Student: The target is a bacterial YgiT-type zinc finger protein: MKECPFCRGSIEERQIEHPHRWGGRLYILRNVRAEVCTQCGETFFSPNTLEAMDKIVEGNNAPSEYVSVPVFSL

The starting binder is this antibody Fv: VH: QVQLVESGGGVVKPGGSLRVSCVVSGFTFSEYLMHWVRQAPGKGLEWVSSIYHNGRYINYAESVKGRFTISRDNAKNSLYLQMNSLRAEDTAVYYCARNPAYTSSGDIFDPWGQGTLVTVSS VL: QAVVTQPPSVSGAPGQRVIISCTGSGSNIGLLEYVHWYQQLPGTAPKLLIYGNNKRFSGVPDRFSGSKSGTSASLAITGLQAEDEADYYCQSIIDKNVVVFGGGTKLTVL

The predicted pose of the binder on its target:
């Protein structure tokens, strides 16, 4: 995209680590290609990238690792 | 320039069927996720369904699962909602809404159409 | 059964500040992590106002602001004007592409 669809700021391509919520679970996806607005900070994915993220967590793929995430009550 | 125009609303008896449509212009329809959102008269907004740009992933609100079918025809710039086994509680204005970007902040809707009224009445 | 709660109504005089709250209940992961706000003027479709908790959509005046704390989000409107009289909805997600709206808040300008 040439500009942010919400604030019209400039867009930069980056690779990011993305927390992805699917089916009531949290996944960490590394090396995700994304576009980031330099003005508002919003992160955008292409439709094909979004579908790829969904497919990899939906499938019976072995993850590269597991991490522990502490949970607190307030 | 971006326009979403719903049509196909009307009066139908309980247990009946109706299809509503949304014709879009001013953007490349095949690149966007699309949604249906409804609003019963005098009530709040209720999300109904979503469909991916290529039609492969579809989600429904629990209240309509098994009765409603979302679909799209990218060649005709058209989004559809087939509503079967209609109930009185399905009476609402039905909006189509575009998700203008796939973002880490989740689903965001801009713009919305003007809506089409579906009335389920004996 | 995620529920997002808003007060049914709020009111204020011109020039004043009002706050509309948005509170989530239920056990869904990610509920109210990101909150978006819509304005619905009488007889019209909703329009995007605030996205990503606190970011203003292009053209929205800076007297509209969003904030979030824990399981609660707020829309603040300062310098209240007669044209701000509308229904306001917060919106979040339960899961990927499973969307929930708050019940809506009618703002009356006195």
């Amino acid at each position: 995209m040439k500009e942010c669809p919400f604030c019209r700021g400039s867009i930069e391509e980056r690779q990011i680590e993305h927390p992805h919520r699917w089916g009531g679970r949290l996944y960490i996806l590394r090396n995700v290609r994304a576009e980031v607005c330099t003005q508002c900070g919003e992160t955008f994915f292409s439709p094909n990238t979004l579908e790829a993220m969904d497919k990899i967590v939906e499938g019976n793929n072995a993850p590269s690792e597991y991490v522990s995430v502490p949970v607190f009550s307030l | 320039q971006v326009q979403l125009v719903e049509s196909g609303g009307g009066v139908v008896k309980p247990g009946g069927s109706l299809r509503v449509s949304c014709v879009v212009s001013g953007f490349t329809f095949s690149e966007y996720l699309m949604h249906w959102v409804r609003q019963a008269p005098g009530k709040g907004l209720e999300w109904v369904s979503s469909i991916y740009h290529n039609g492969r992933y579809i989600n429904y609100a629990e209240s309509v699962k098994g009765r409603f079918t979302i679909s799209r025809d990218n060649a005709k710039n058209s989004l559809y909602l087939q509503m079967n086994s209609l109930r009185a509680e399905d009476t609402a204005v039905y909006y189509c809404a575009r998700n203008p970007a796939y973002t880490s902040s989740g689903d965001i809707f801009d713009p919305w159409g003007q809506g089409t009224l579906v009335t389920v009445s004996s | 059964q995620a529920v997002v709660t808003q007060p049914p109504s709020v009111s204020g005089a011109p020039g004043q500040r009002v706050i509309i709250s948005c509170t989530g209940s239920g056990s869904n992961i990610g509920l109210l992590e990101y909150v978006h706000w819509y304005q619905q003027l009488p007889g019209t479709a909703p329009k995007l106002l605030i996205y990503g908790n606190n970011k203003r959509f292009s053209g929205v005046p800076d007297r509209f602001s969003g904030s979030k704390s824990g399981t609660s989000a707020s829309l603040a409107i300062t310098g209240l004007q007669a044209e701000d009289e509308a229904d306001y909805y917060c919106q979040s997600i339960i899961d990927k592409n499973v969307v929930v709206f708050g019940g809506g808040t009618k703002l009356t300008v006195l």

Where do they meet?

Tutor: The heavy chain (HC) runs CDR-H3 along target residues E42 to F45 and sets CDR-H2 against the helix bearing L50, E51, D54 and E58. The light chain (LC) covers the target's F6 and C40 and reaches R21 to G24. Binder residues carry HC or LC, unprefixed residues are the target's, and numbering is sequential along each chain. All structures and binding effects here are computed estimates, untested by experiment.

Student: What does HC Y57F do in the first round?

Tutor: It is predicted to be tolerated. The tyrosine rests against W22 and D54 and hydrogen-bonds to E58, whereas phenylalanine only leans on E58, so the hydroxyl seems dispensable. With no gain, the starting design remains the parent, the best so far.

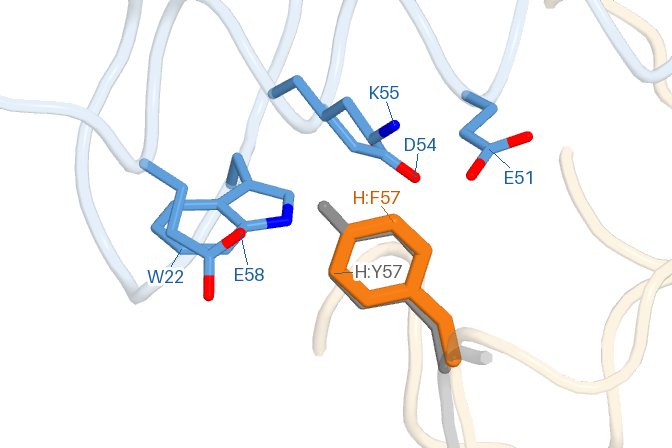
HC Y57F near W22, D54 and E58, with the old side chain gray, the new one orange and target residues blue. In every panel, a dashed line is a polar contact in that particular model; only those that persist from model to model count as bonds in the text.

Student: What about HC Y57E/S104D?

Tutor: Computed binding goes down. HC D104 keeps the backbone bond to T43 and adds a hydrogen bond to H18, but HC E57 trades the tyrosine's contacts for a negative charge beside E58. Repulsion is a plausible cause, though neither mutation is isolated.

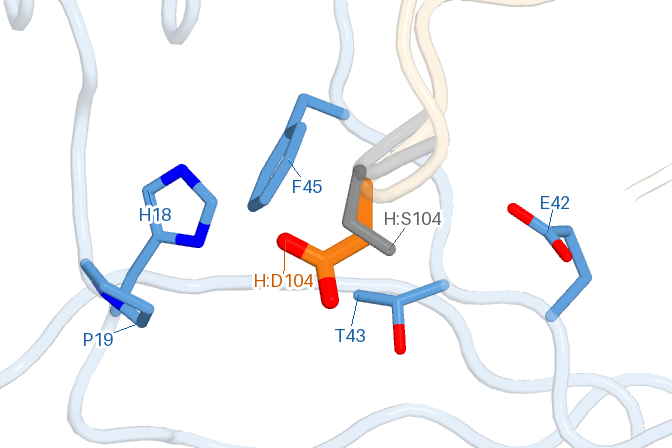
HC S104D with target H18, T43 and F45.

Student: And HC E31L/Y57N?

Tutor: Predicted binding is about unchanged. HC E31 only grazes P47, and leucine finds no steady partner. HC N57 gives up the ring's contacts and just brushes E51 and D54, while HC Y52 gains contact with E51. An aromatic at HC 57 looks optional.

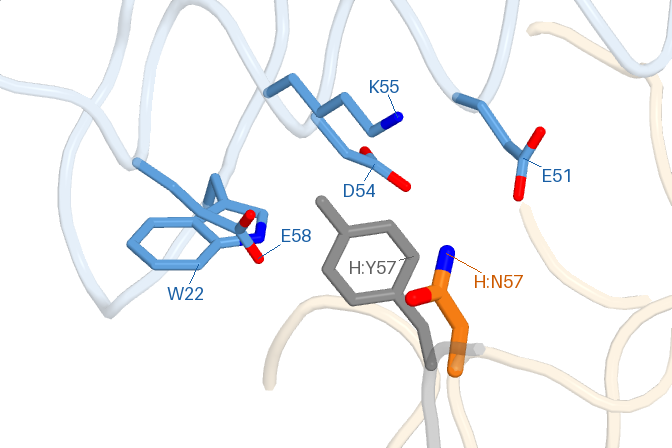
HC Y57N with target W22, E51, D54 and E58.

Student: How does HC Y102S/LC I29Q fare?

Tutor: The pair is predicted to be tolerated. HC S102 loses the ring's packing against F45, S46 and P47 but retains the L50 contact and the backbone bond to F45, which may matter more. LC 29 stays at the fringe, near R21.

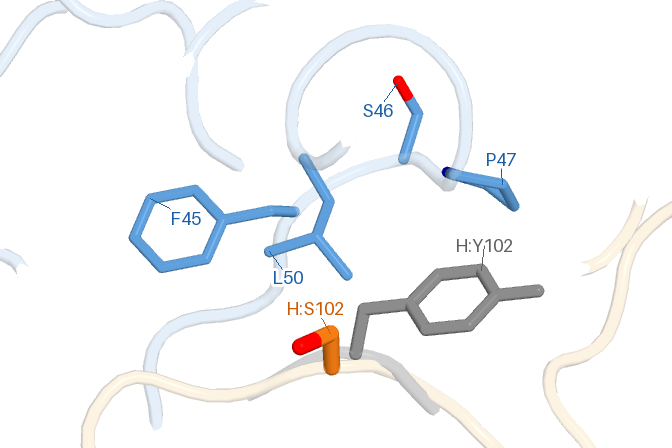
HC Y102S with target F45, S46, P47 and L50.

Student: What happens with HC S105D/LC D95G?

Tutor: It is predicted to diminish binding sharply. HC S105 hydrogen-bonds to E42, and aspartate replaces that with a like charge. Glycine at LC 95 loses the bonds to the G23 and G24 backbone. The links from HC T103 to E42, HC S104 to T43 and LC E33 to R21 also go. Either mutation could drive this wider disruption.

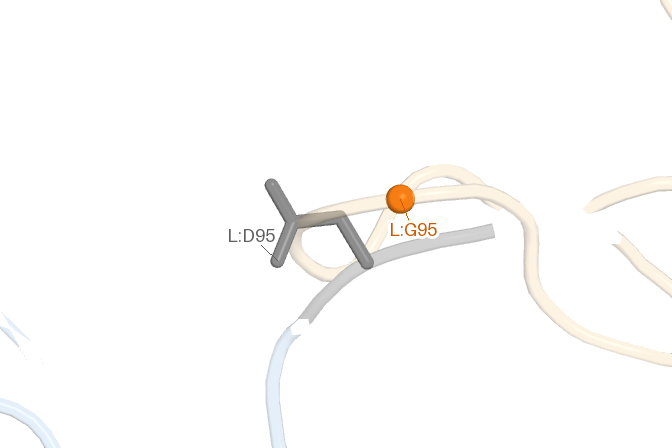
LC D95G, with the old binder laid onto the new pose and no target residue close enough to draw.

Student: And HC P100L/LC Y51G?

Tutor: Computed binding holds roughly steady. HC P100 lies against F6, and LC Y51 against F6, C40 and E42, while their replacements hardly reach the target. New contacts, including LC K55 with F6 and HC H53 with N48, may compensate.

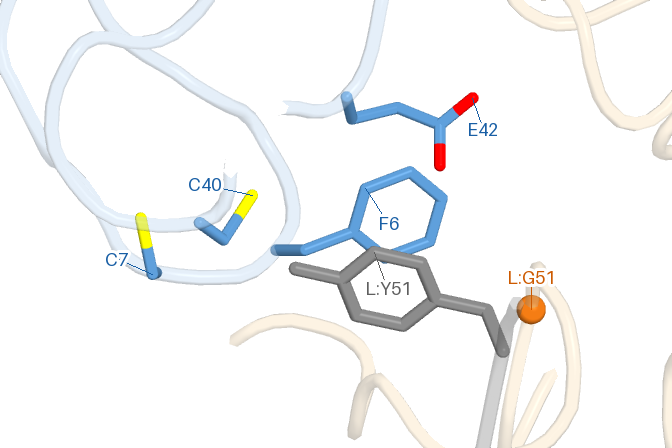
LC Y51G with target F6, C40 and E42.

Student: What does LC G30S/Y51L do?

Tutor: This design is less likely to bind, by the model. LC L51 keeps F6 but loses C40 and E42, and both HC P100 and LC L48 come off F6. LC 30 still only skims R21. The contacts don't explain why this fares worse than the round with glycine at LC 51.

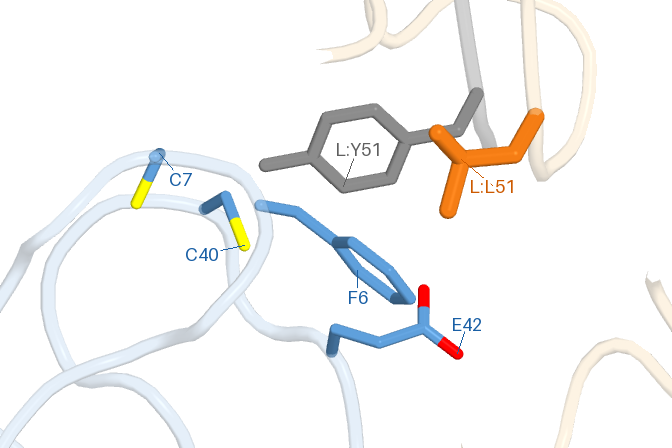
LC Y51L with target F6, C40 and E42.

Student: How about HC Y57I/Y102D?

Tutor: It is predicted to be severely damaging. HC I57 touches E51 in place of W22, D54 and E58. HC D102 keeps the same F45 backbone bond and L50 contact that serine does. Since serine is tolerated there, the cost may lie in putting charge against a nonpolar patch, although the isoleucine could contribute.

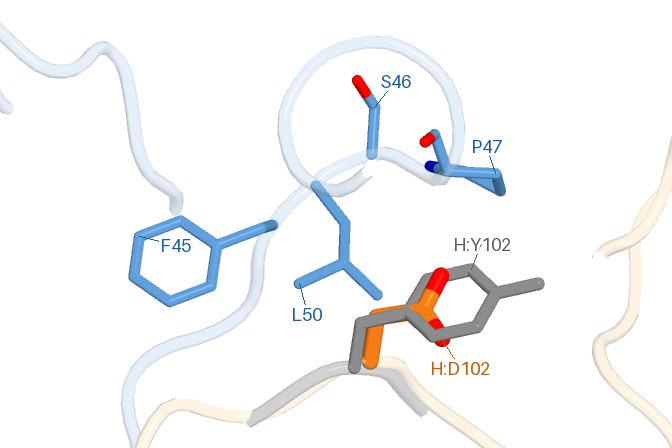
HC Y102D with target F45, S46, P47 and L50.

Student: And LC E33Q?

Tutor: The prediction is essentially neutral. A salt bridge to R21 becomes a hydrogen bond, suggesting that an uncharged polar partner suffices for this arginine.

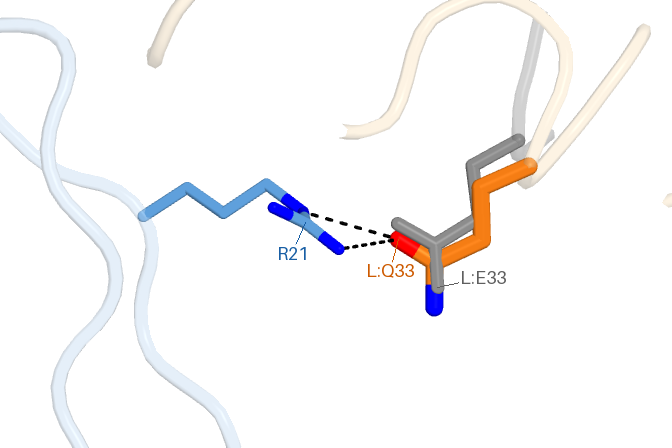
LC E33Q with target R21.

Student: What comes of LC G30I/F57G?

Tutor: Computed binding stays about level. LC I30 makes fuller contact with R21, while removing the LC F57 ring nearly abolishes that position's contact with F6. Elsewhere, HC R56 loses its salt bridge to E51 and HC Y102 reaches H18. Gains and losses may cancel.

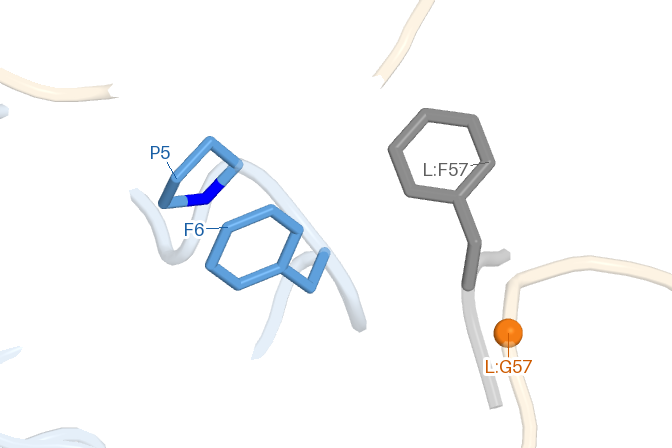
LC F57G with target P5 and F6.

Student: What about HC T103S?

Tutor: It is predicted to boost binding, and this design becomes the parent. Serine keeps the hydrogen bond to E42 and the packing against E42 and F44, but drops a bond to the T43 backbone. Shedding a methyl group may ease the fit against the strand, though the contacts show no clear gain.

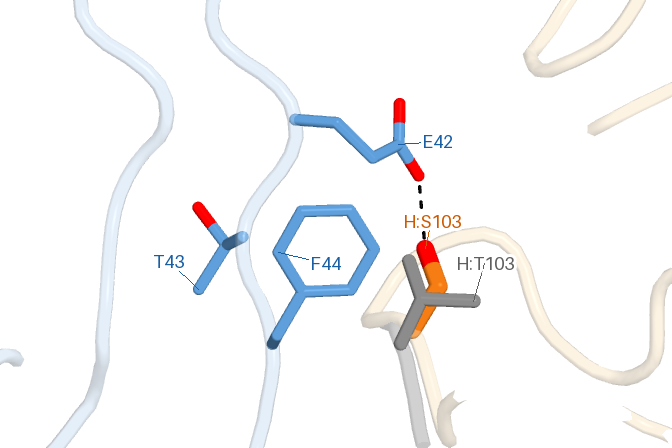
HC T103S with target E42, T43 and F44.

Student: On that parent, what does HC S104E do?

Tutor: It is predicted to be tolerated, without benefit, so the serine stays. Glutamate preserves the T43 contacts and adds packing and a hydrogen bond with H18. The backbone bond, which either residue can supply, may be what counts.

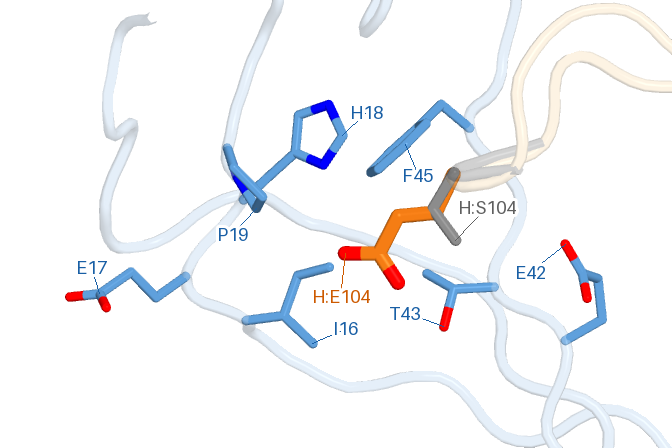
HC S104E with target H18, T43 and F45.

Student: And HC Y52V/LC G30Q?

Tutor: By the model, binding is about as likely as before. HC Y52 sits against L50 and hydrogen-bonds to D54, whereas valine makes no lasting contact, and neighboring bonds to E51 and E58 vanish. LC Q30 settles against R21 and HC S105 gains a backbone bond to E42, perhaps offsetting this. The parent stands.

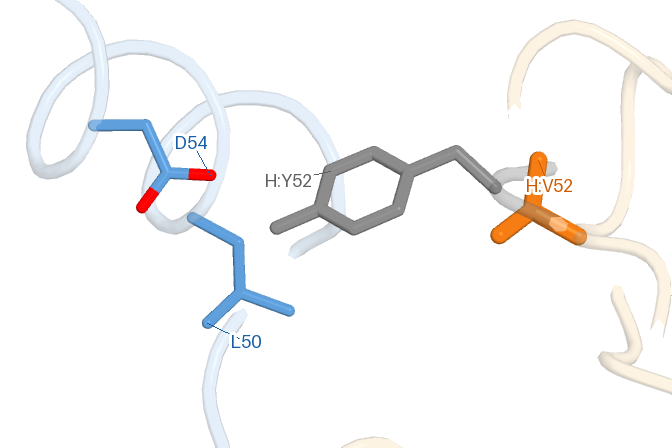
HC Y52V with target L50 and D54.

Student: How does HC Y102V/LC I29L fare?

Tutor: Computed binding goes up, and both mutations join HC T103S in the parent. HC V102 keeps the backbone bond to F45 and the packing with F45 and L50, and adds P47. Valine is nonpolar and favors extended backbones, which may suit this spot. LC L29 only brushes R21 and L26, but its share cannot be separated.

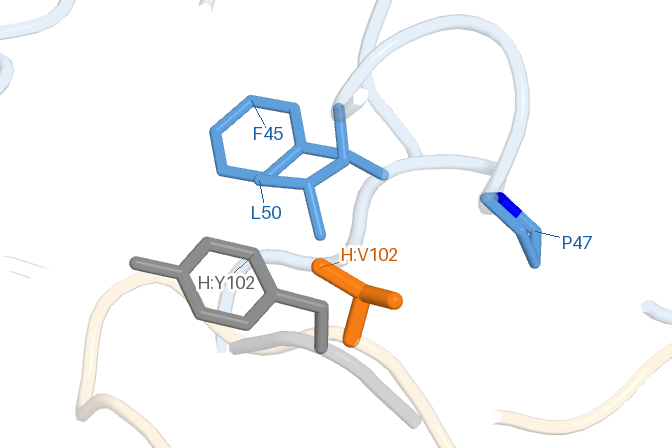
HC Y102V with target F45, P47 and L50.

Student: What about LC F57L?

Tutor: Little changes in predicted binding, so it is not kept. Leucine lies against F6 as phenylalanine does, suggesting that this contact needs no aromatic ring.

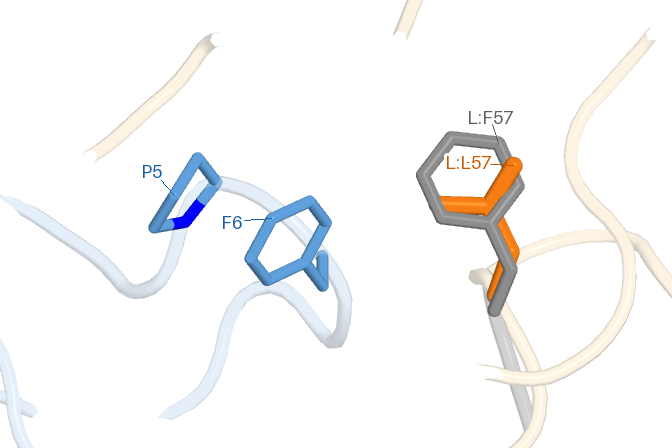
LC F57L with target P5 and F6.

Student: And HC E31D?

Tutor: It is predicted to be neutral, leaving the parent in place. Either acid scarcely reaches P47, as fits a position on the rim.

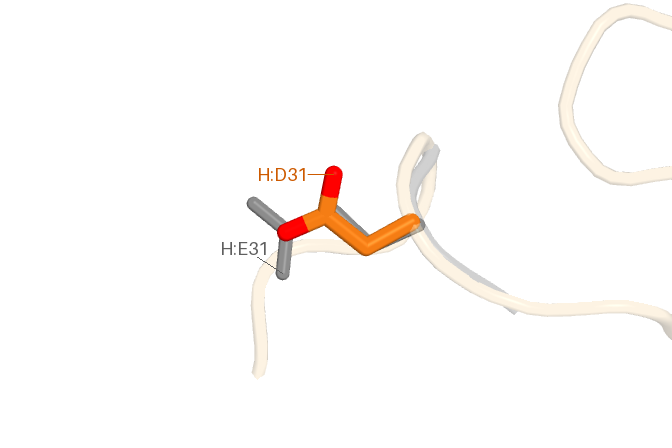
HC E31D, with no target residue close enough to draw.

Student: What does HC S105K do?

Tutor: Computed binding goes down steeply. Lysine replaces serine's hydrogen bond to E42 with a salt bridge, which looks attractive, yet LC K55 loses its bond to the C40 backbone. Because LC K55 already pairs with E42, another long, positive side chain may crowd the site.

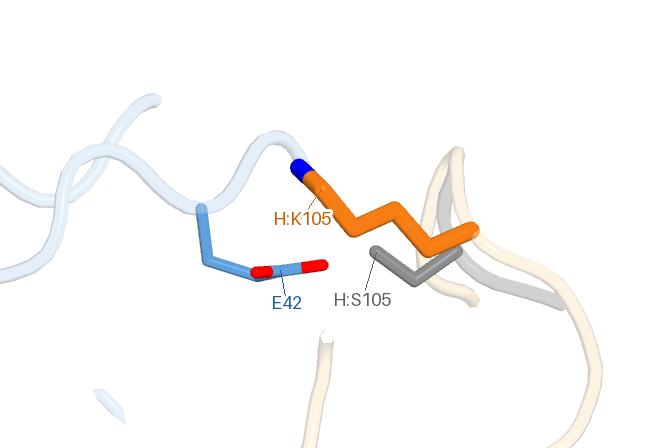
HC S105K with target E42.

Student: And HC N54R?

Tutor: It is predicted to be tolerated but no better, so it is not carried forward. The hydrogen bond to E51 becomes a salt bridge while HC R56 loses its own bridge to E51. One arginine apparently just takes over from the other.

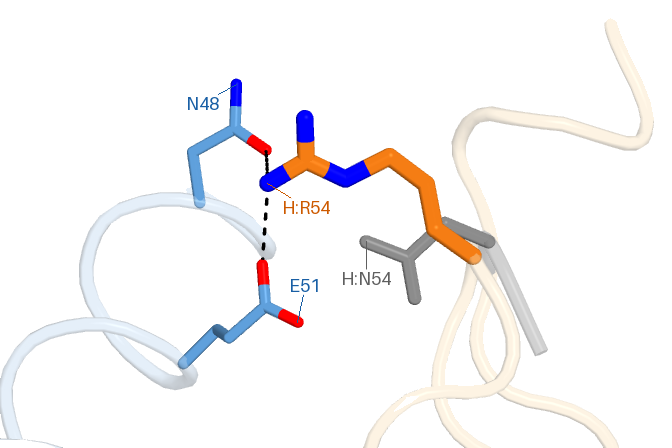
HC N54R with target N48 and E51.

Student: Which design is best overall?

Tutor: The one carrying HC Y102V/T103S and LC I29L. By the model, it is far more likely to bind than the start, and its interface is predicted with confidence. Its sequence is: VH: QVQLVESGGGVVKPGGSLRVSCVVSGFTFSEYLMHWVRQAPGKGLEWVSSIYHNGRYINYAESVKGRFTISRDNAKNSLYLQMNSLRAEDTAVYYCARNPAVSSSGDIFDPWGQGTLVTVSS VL: QAVVTQPPSVSGAPGQRVIISCTGSGSNLGLLEYVHWYQQLPGTAPKLLIYGNNKRFSGVPDRFSGSKSGTSASLAITGLQAEDEADYYCQSIIDKNVVVFGGGTKLTVL

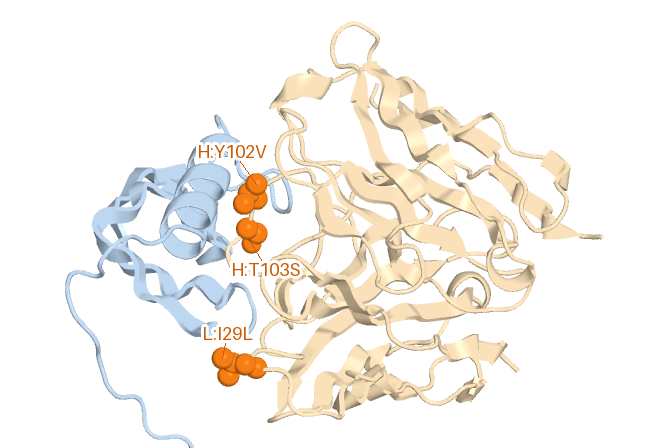
The final complex, with the target pale blue, the binder pale orange and side chains that differ from the start as orange spheres.

Student: So what does this target want from a binder?

Tutor: The predictions favor a CDR-H3 that pairs backbone to backbone with F45 and T43, through HC 102 and HC 104. They favor serine at HC 103 and HC 105, each offering E42 a small hydroxyl-bearing side chain, and an uncharged residue at HC 102, where the best design sets valine against F45, P47 and L50.

Around that core, nonpolar side chains surround F6, LC K55 and LC K96 pair with E42 and D54, LC D95 bonds to the G24 backbone, and a polar LC 33 meets R21. The two lysines are never varied, so their importance is inferred from contacts alone. HC 31, HC 52, HC 54 and LC 57 appear forgiving.

The predictions argue most clearly against lysine at HC 105, despite its salt bridge. On the evidence of paired mutations, they also disfavor acids at HC 57, HC 102 and HC 105, and suggest caution with glycine at LC 95 and leucine at LC 51.